The starting design is a 123-residue nanobody that rests all three of its CDR loops against VapC, a bacterial ribonuclease.

Target sequence: MLVIDASALVLAVVDTTSRGAAVRQQLLSGVAAPHLVDAECGQALRGLVHRGVLPADRAATSLAAARDLVVQRYPVAPLQSRAWELRDNLSFYNATYVALAEVLDARLLTADRRLATAPGPECPIDLA

Starting nanobody: QVQLVESGGGLVQAGGSLRLSCAASGRTEDILVYGWFRQAPGKERESVAAILVVADLRHYADSVKGRFTISRDNSKNTVYLQMNSLKPEDTAVYYCAAYDIRSDYYGDDADYWGQGTQVTVSS

The two are predicted to dock like this:
Amino acid sequence: MLVIDASALVLAVVDTTSRGAAVRQQLLSGVAAPHLVDAECGQALRGLVHRGVLPADRAATSLAAARDLVVQRYPVAPLQSRAWELRDNLSFYNATYVALAEVLDARLLTADRRLATAPGPECPIDLA
Amino acid sequence: QVQLVESGGGLVQAGGSLRLSCAASGRTEDILVYGWFRQAPGKERESVAAILVVADLRHYADSVKGRFTISRDNSKNTVYLQMNSLKPEDTAVYYCAAYDIRSDYYGDDADYWGQGTQVTVSS
């Protein structure tokens, strides 16, 4: 079981290089995420549109593709206590992804090196 | 952990050309977008051009379309701004900026800025 965060999910749908292909290959078995992943991915894609580097219609297509790549979504509320324990080393958003991966006995896939190297998580974290 | 250093600015007559370079060092593999900005005296800093490196998509401000070209040399970790048909209104300090990939921050502010290079276009 693989848990994905918004940073890696954005790469999966925008990165046209071999890095993007490698990320998409890892998602073939299906991925899980907290429900908040959809809002975070939307915010990230909105940022690329705002900077002018991604056309709005392409961003909309990418957002739909990202939605469909996540096959299982989990509520955040049950993850709250563990995420709170991690607050000194991780943002609460990142801690939520870590808490989900820990509960599922799963790996976490991220493109954010700061998350991948942070102390505190008890799940394996892969850097995309 | 990324440093950006601009070069190539100077004085040029209207109609002339300049090529700005931005040498990036450090953990450049984390950079998603490079941008060029400019700031004239008494004005707000404005975006000039940007490149989404992972998809090779480029954007230009309307005021520079057809005259400026952003490009990147992966082997040198260098981003360029080729400025042709320069006008006095292009006079500004030009800054290189970079946006890294983040899991928990998606704001519009660049994560890294260079020191700037002066471009002066005389009439």

Every structure and outcome here is computed rather than measured. Numbering is sequential along each chain and follows no antibody scheme.

In CDR1, Glu29 and Asp30 form salt bridges with the target's Arg113. CDR2 gathers Leu52, Leu57 and His59 around target Val53, while its Val54 hydrogen-bonds through the backbone to target Thr16. CDR3 sets Ile101 against the target's Leu11 and Ala111, lays Tyr99 on target Arg51, and makes polar contacts with target Ser91, Asn94, Asp112 and Arg114. This design is the first running best.

## Trial 1: R27V/L32Y/R102G

The binder's Arg27 and Arg102 sit near like charges, target Arg113 and Arg114 respectively, and its Leu32 grazes target Leu11 and Leu48. With all three replaced, the design ranks far lower and is dropped. It has no reliable pose to inspect. Removing apparent charge repulsion is evidently no guarantee of a gain, though no single mutation can be blamed.

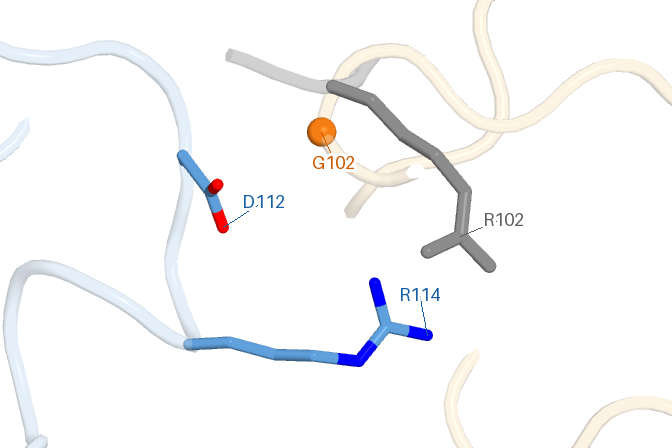
R102G near target Asp112 and Arg114, with the old side chain in gray, the new one in orange and target residues in blue. Only one of the repeated predictions is pictured each time, with dashes for its possible hydrogen bonds; the text follows the consensus of the predictions, so the two can differ.

## Trial 2: I101S

Binder Ile101 nestles against target Leu11 and Ala111, and its backbone hydrogen-bonds to target Arg114. Serine here is predicted to impair binding severely, so isoleucine stays. The nanobody can no longer be placed with confidence, probably because a small polar side chain cannot cover this hydrophobic patch.

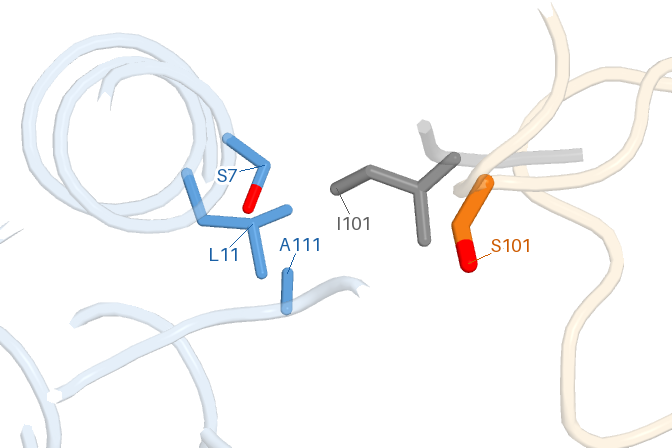
I101S with target Ser7, Leu11 and Ala111.

## Trial 3: S103T

Threonine adds a methyl group to binder Ser103, which hydrogen-bonds to target Asn94 and Asp112. The ranking is essentially unchanged, and serine is retained. Thr103 keeps the backbone bond to Asp112, hydrogen-bonds to target Asp5 and touches target Asn94 and Tyr97, while binder Ile101 loses its bond to Arg114. The gains and losses appear to cancel.

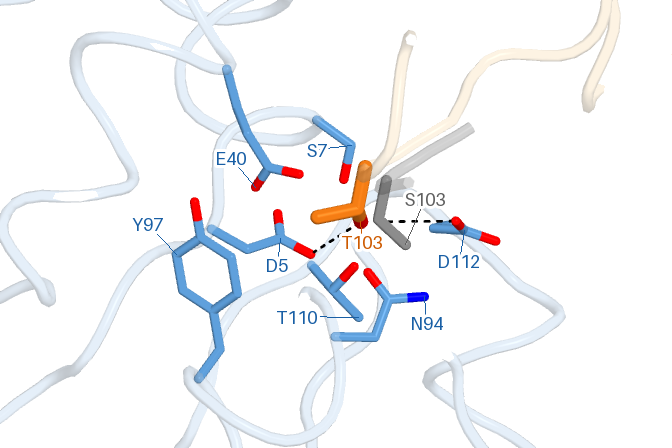
S103T among target residues including Asp5, Asn94, Tyr97 and Asp112.

## Trial 4: L52F/Y99F/D100E

These conservative mutations alter binder Leu52, which touches target Val53; Tyr99, which lies on target Arg51; and Asp100, which pairs with target Arg114. The result is a large predicted loss, and none is kept. No dependable pose emerges. Preserving each residue's chemical class may be insufficient where shape and reach also matter.

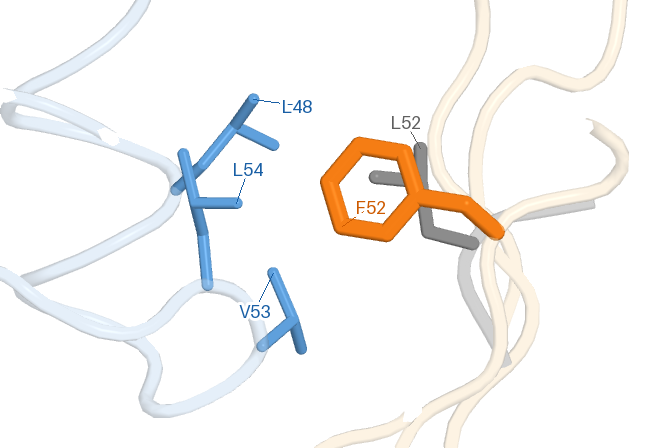
L52F beside target Leu48, Val53 and Leu54.

## Trial 5: A55S

Ala55 in CDR2 only brushes the target's Val14, Thr16 and Arg58. Giving it a hydroxyl is computed to be strongly unfavorable, and the running best stands. The variant has no convincing placement on the target, an effect that such light contacts do not explain.

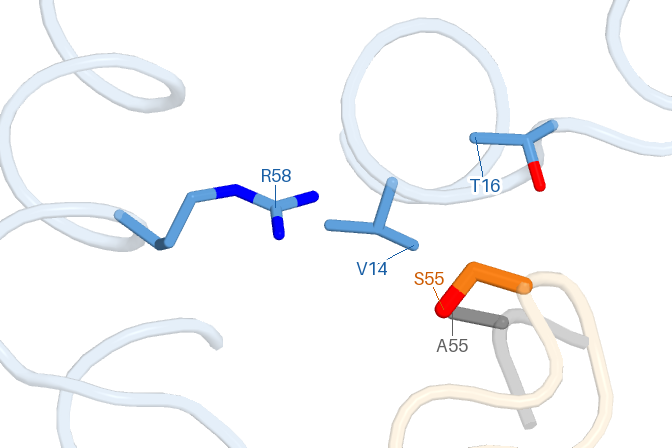
A55S near target Val14, Thr16 and Arg58.

## Trial 6: Y99M

Flexible methionine replaces binder Tyr99 against target Arg51. The modelled interface deteriorates, so tyrosine remains. Met99 still touches Arg51, and binder Asp108 gains a backbone hydrogen bond to it, but binder Val33 loses its contact there. A flat aromatic ring may support the arginine better than a slender chain does.

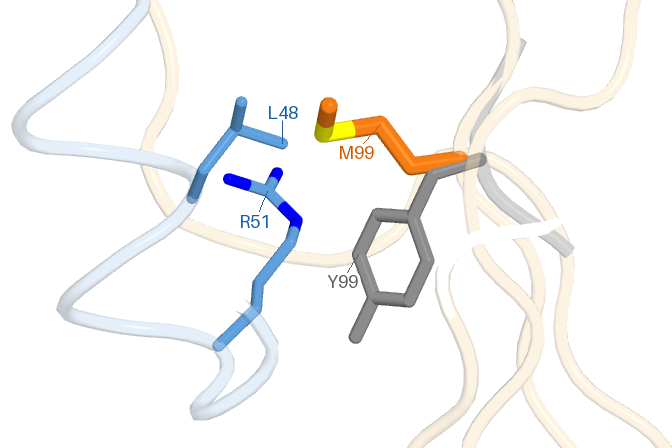
Y99M with target Leu48 and Arg51.

## Trial 7: L57Y/D100H/I101D

This trial enlarges binder Leu57 beside target Val53 and Leu54, removes the Asp100 charge facing target Arg114, and turns Ile101, on target Leu11 and Ala111, into an acid. The combination ranks far lower and is discarded. Its pose is uncertain. A charge on the hydrophobic patch is a plausible cause given I101S, but the other mutations may contribute.

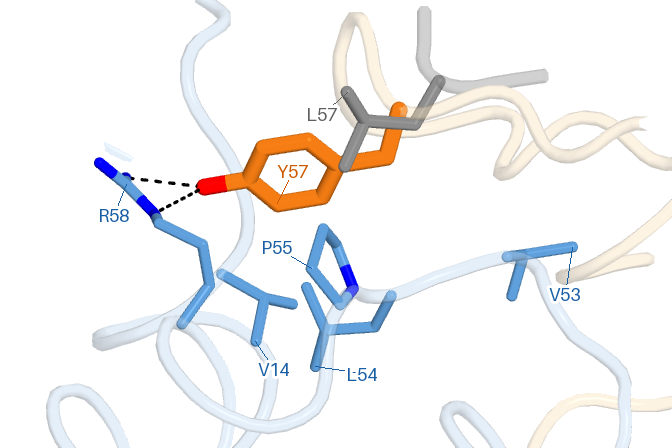
L57Y near target Val53, Leu54, Pro55 and Arg58.

## Trial 8: Y106H

Tyr106 in CDR3 makes only glancing contact with target Gln43. Histidine is predicted to improve binding, and this design becomes the running best. His106 hydrogen-bonds to target Glu40 and fits against both it and target Tyr93. The smaller polar ring seems to suit this acidic spot, enough to offset two lost contacts: binder Val33 with target Arg51, and binder Ile101 with target Arg114.

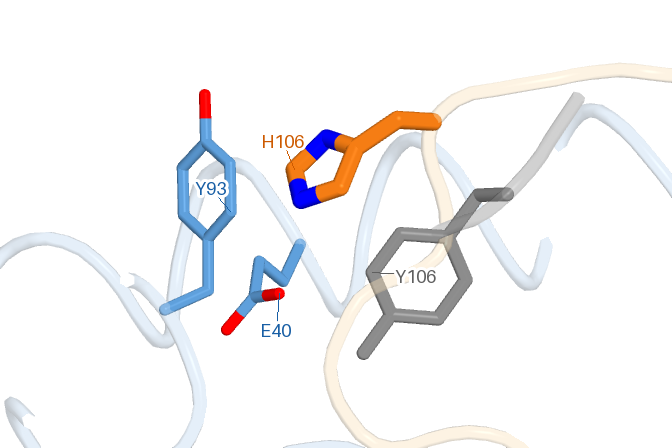
Y106H with target Glu40 and Tyr93, the old binder laid onto the new pose.

## Trial 9: H59K

In the running best, binder His59 lies against target Arg51 and Gly52. Swapping it for lysine brings a predicted loss, so histidine stays. Lys59 holds on to Gly52 alone. A flexible, positively charged chain is probably a poorer neighbor for Arg51 than the compact ring.

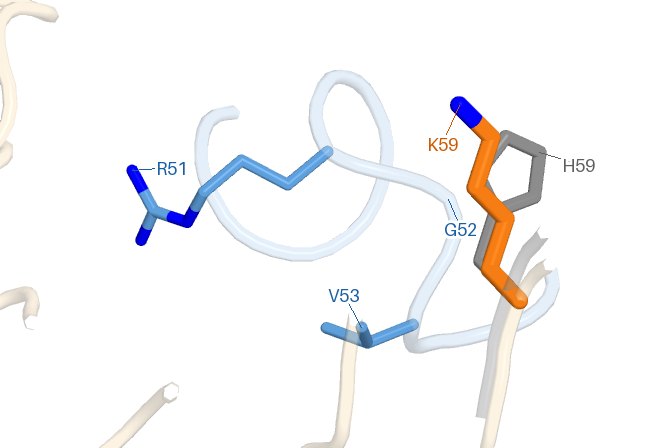
H59K beside target Arg51, Gly52 and Val53.

## Trial 10: R102D

Binder Arg102 touches target Arg114 despite their shared positive charge. When aspartate reverses that charge, the modelled interface deteriorates sharply, and the mutation is set aside. Asp102 forms no salt bridge with Arg114 and sits near another acid, target Asp112. Binder Asp104 also loses target Ser91 and Tyr93, although binder Tyr105 gains contacts with target Gln43. Repulsion from Asp112 may be shifting the loop.

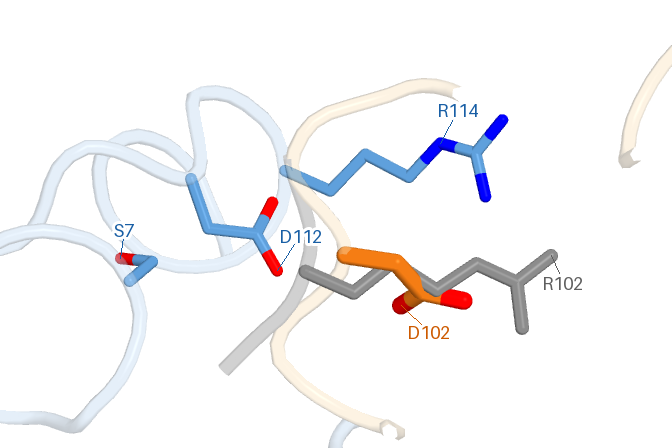
R102D with target Ser7, Asp112 and Arg114.

## Trial 11: V33E

Glutamate replaces Val33 of CDR1, which leans on target Val53. The design ranks about level with the running best and does not replace it. Glu33 keeps that contact and adds a salt bridge to target Arg51. Elsewhere, binder Tyr105 gains packing and binder Asp104 loses its hydrogen bond to target Ser91. The salt bridge may only repay that loss and the cost of stripping water from a charge.

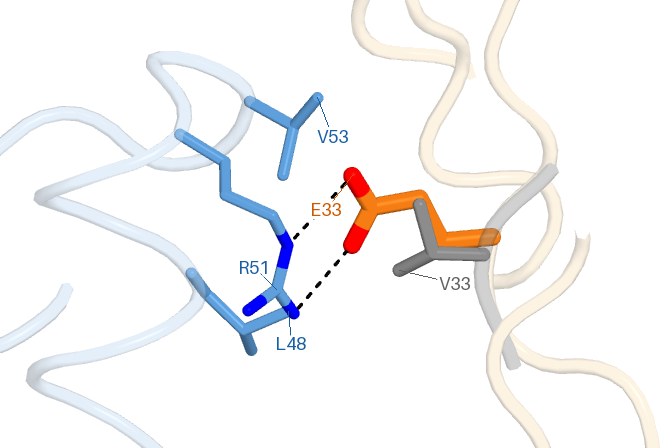
V33E near target Leu48, Arg51 and Val53.

## Trial 12: Y99R

Binder Tyr99, still resting on target Arg51, becomes an arginine. This is computed to be highly unfavorable and is not kept. No trustworthy pose remains. As with methionine, the ring is gone, and putting a positive charge beside Arg51 likely compounds the damage.

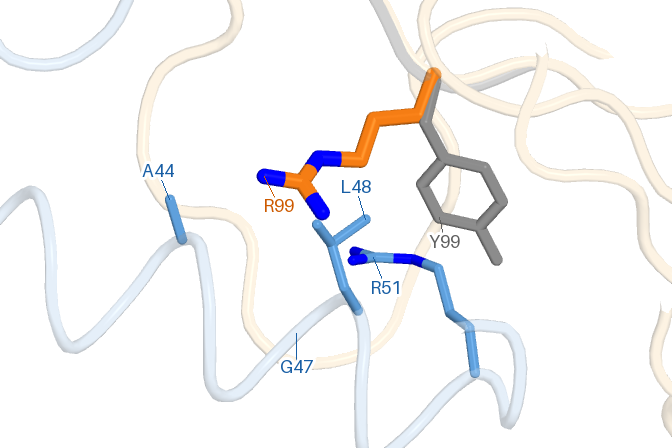
Y99R with target Ala44, Gly47, Leu48 and Arg51, the variant laid onto the earlier design's pose.

## Trial 13: I51G

Ile51 in CDR2 scarcely reaches target Val53. Cutting it back to glycine produces a large predicted loss, leaving the running best unchanged. The variant finds no well-defined pose. Direct contacts cannot account for this, but the isoleucine may brace CDR2 from within the nanobody.

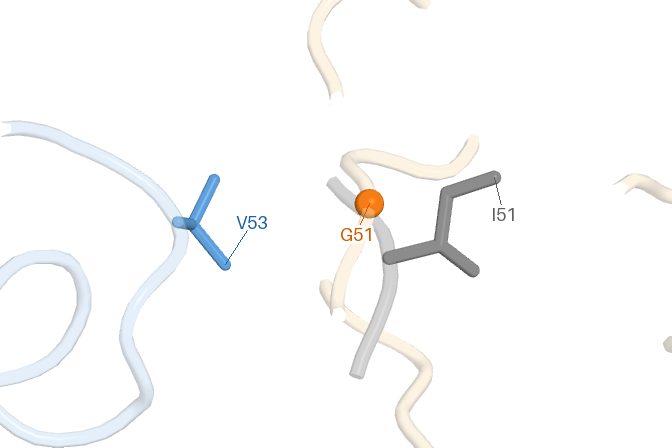
I51G and target Val53.

## Trial 14: D100G

Glycine removes the side chain of binder Asp100, which forms a salt bridge with target Arg114. The mutation is predicted to impair binding and is dropped. Gly100 has no lasting target contact, and packing against target Ser7 passes from binder Ile101 to Tyr105. Both the lost charge pair and a looser loop could contribute.

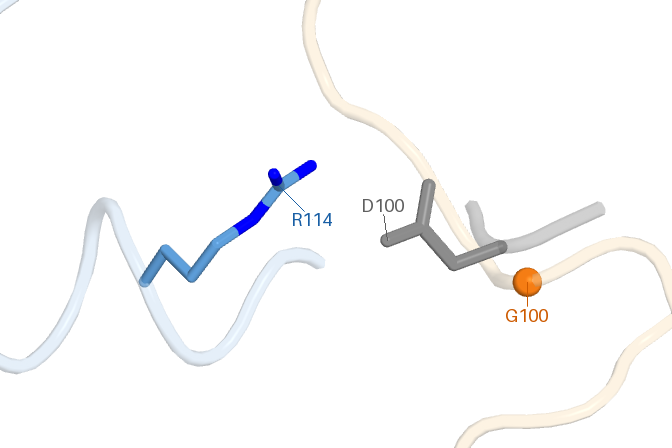
D100G and target Arg114.

## Trial 15: H59S

Binder His59, against target Arg51 and Gly52, now shrinks to serine. The design ranks lower, so histidine is retained again. Ser59 touches Gly52 and hydrogen-bonds to the Arg51 backbone. Like lysine, however, it gives up the packing against Arg51, which suggests that the ring's fit is worth more than the new bond.

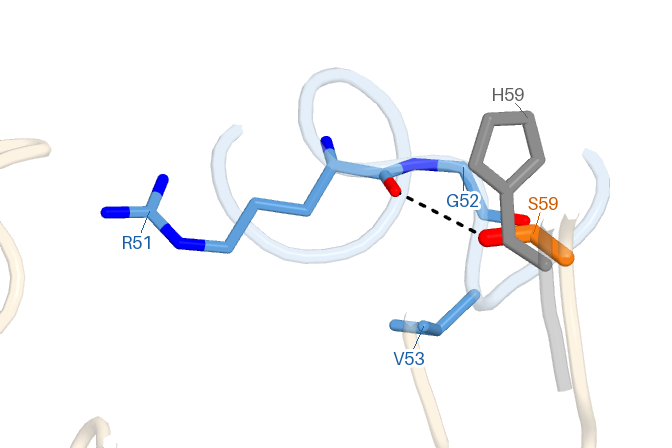
H59S beside target Arg51, Gly52 and Val53.

## Trial 16: E29D/R102D/Y105W

In the binder, Glu29 pairs with target Arg113, Arg102 touches target Arg114, and Tyr105 sits on target Ala44. Mutating all three gives a steep predicted loss, and the set is rejected. Trp105 spreads over target Gln43, Ala44, Gly47, Leu48 and Arg51. But Asp29 loses the salt bridge, Asp102 presses against target Asp112, and binder Ser103 and Asp104 lose hydrogen bonds. R102D, damaging alone, could explain much of this.

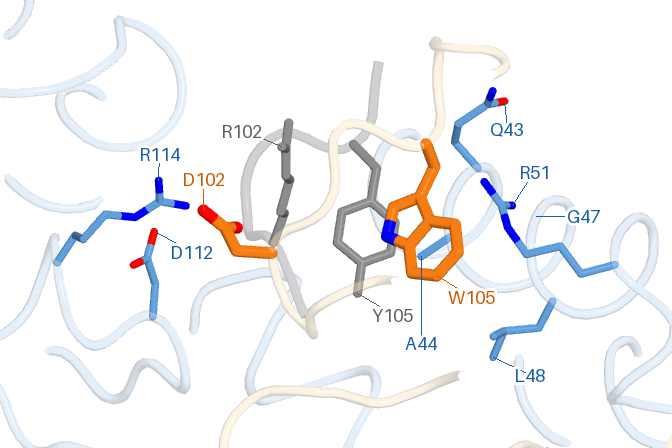
Y105W and R102D with target residues including Gln43, Ala44, Arg51, Asp112 and Arg114, the old binder laid onto the new pose.

## Trial 17: V33E/Y105W/G107N

Binder Val33 touches target Val53, Tyr105 rests on target Ala44, and Gly107 skims target Arg51. With these three mutations the modelled interface improves, and all join Y106H in the running best. Glu33 forms its salt bridge with Arg51, Trp105 covers target Val10 as well as Ala44, and Asn107 makes no persistent contact. The larger ring may suit that hydrophobic surface, but V33E alone was neutral and the other two are not isolated, so the credit belongs to the set.

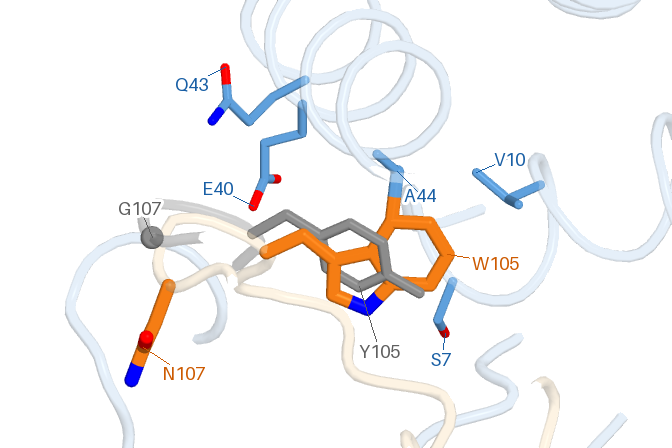
Y105W and G107N with target Ser7, Val10, Glu40, Gln43 and Ala44.

## Trial 18: A110P

Ala110 in CDR3 has no regular contact with the target. Proline here is computed to be favorable and is carried forward. Pro110 makes no steady contact either, but nearby binder Asp108 gains a salt bridge with target Arg51. Proline restricts the backbone, so it may help indirectly by holding the loop in a useful shape.

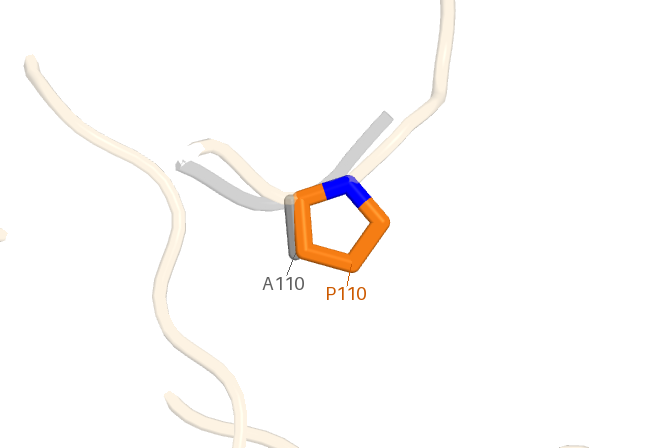
A110P, with no target residue close enough to be drawn.

## The resulting design

The overall best carries V33E/Y105W/Y106H/G107N/A110P. It ranks far higher than the starting design, and its interface is predicted with confidence.

Final nanobody: QVQLVESGGGLVQAGGSLRLSCAASGRTEDILEYGWFRQAPGKERESVAAILVVADLRHYADSVKGRFTISRDNSKNTVYLQMNSLKPEDTAVYYCAAYDIRSDWHNDDPDYWGQGTQVTVSS

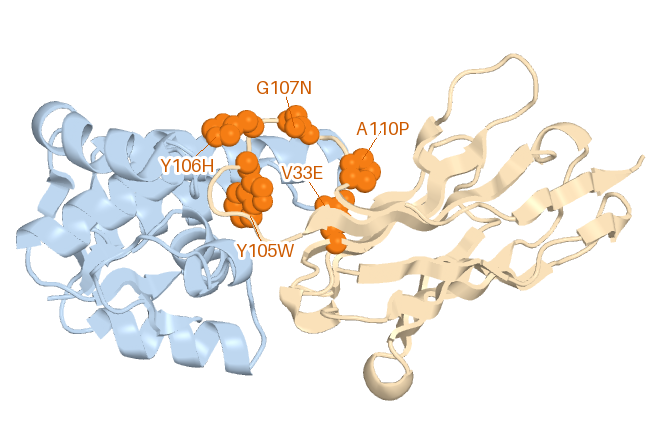
The whole final complex, with the target in pale blue, the binder in pale orange and side chains that differ from the start as orange spheres.

## What VapC wants from a binder

The predictions favor hydrophobic side chains on the target's small nonpolar patches. The clearest case is binder Ile101 on target Leu11 and Ala111. The best design also places Trp105 on target Val10 and Ala44, and Leu52 and Leu57 around target Val53, though these positions are tested only in combinations.

Rings are preferred at binder positions 59 and 99, histidine and tyrosine respectively, near target Arg51. Histidine beats tyrosine at binder position 106, where it rests on target Tyr93, although its bond to target Glu40 is absent from the final model. Binder position 103 accepts either serine or threonine beside target Asn94 and Asp112.

Binder acids meet the target's arginines: Glu29 and Asp30 pair with Arg113, Glu33 with Arg51, and Asp108 with Arg46 and Arg51. Binder Asp100 is favored over glycine, even though its salt bridge does not persist in the final model. Away from direct contact, proline is favored at binder position 110.

The binder changes to avoid, by these predictions, are a small polar residue at 101, a positive charge at 99, and an acid at 102, where target Asp112 lies close by. Ile51 and Ala55 are also best left alone, however little of the target they touch.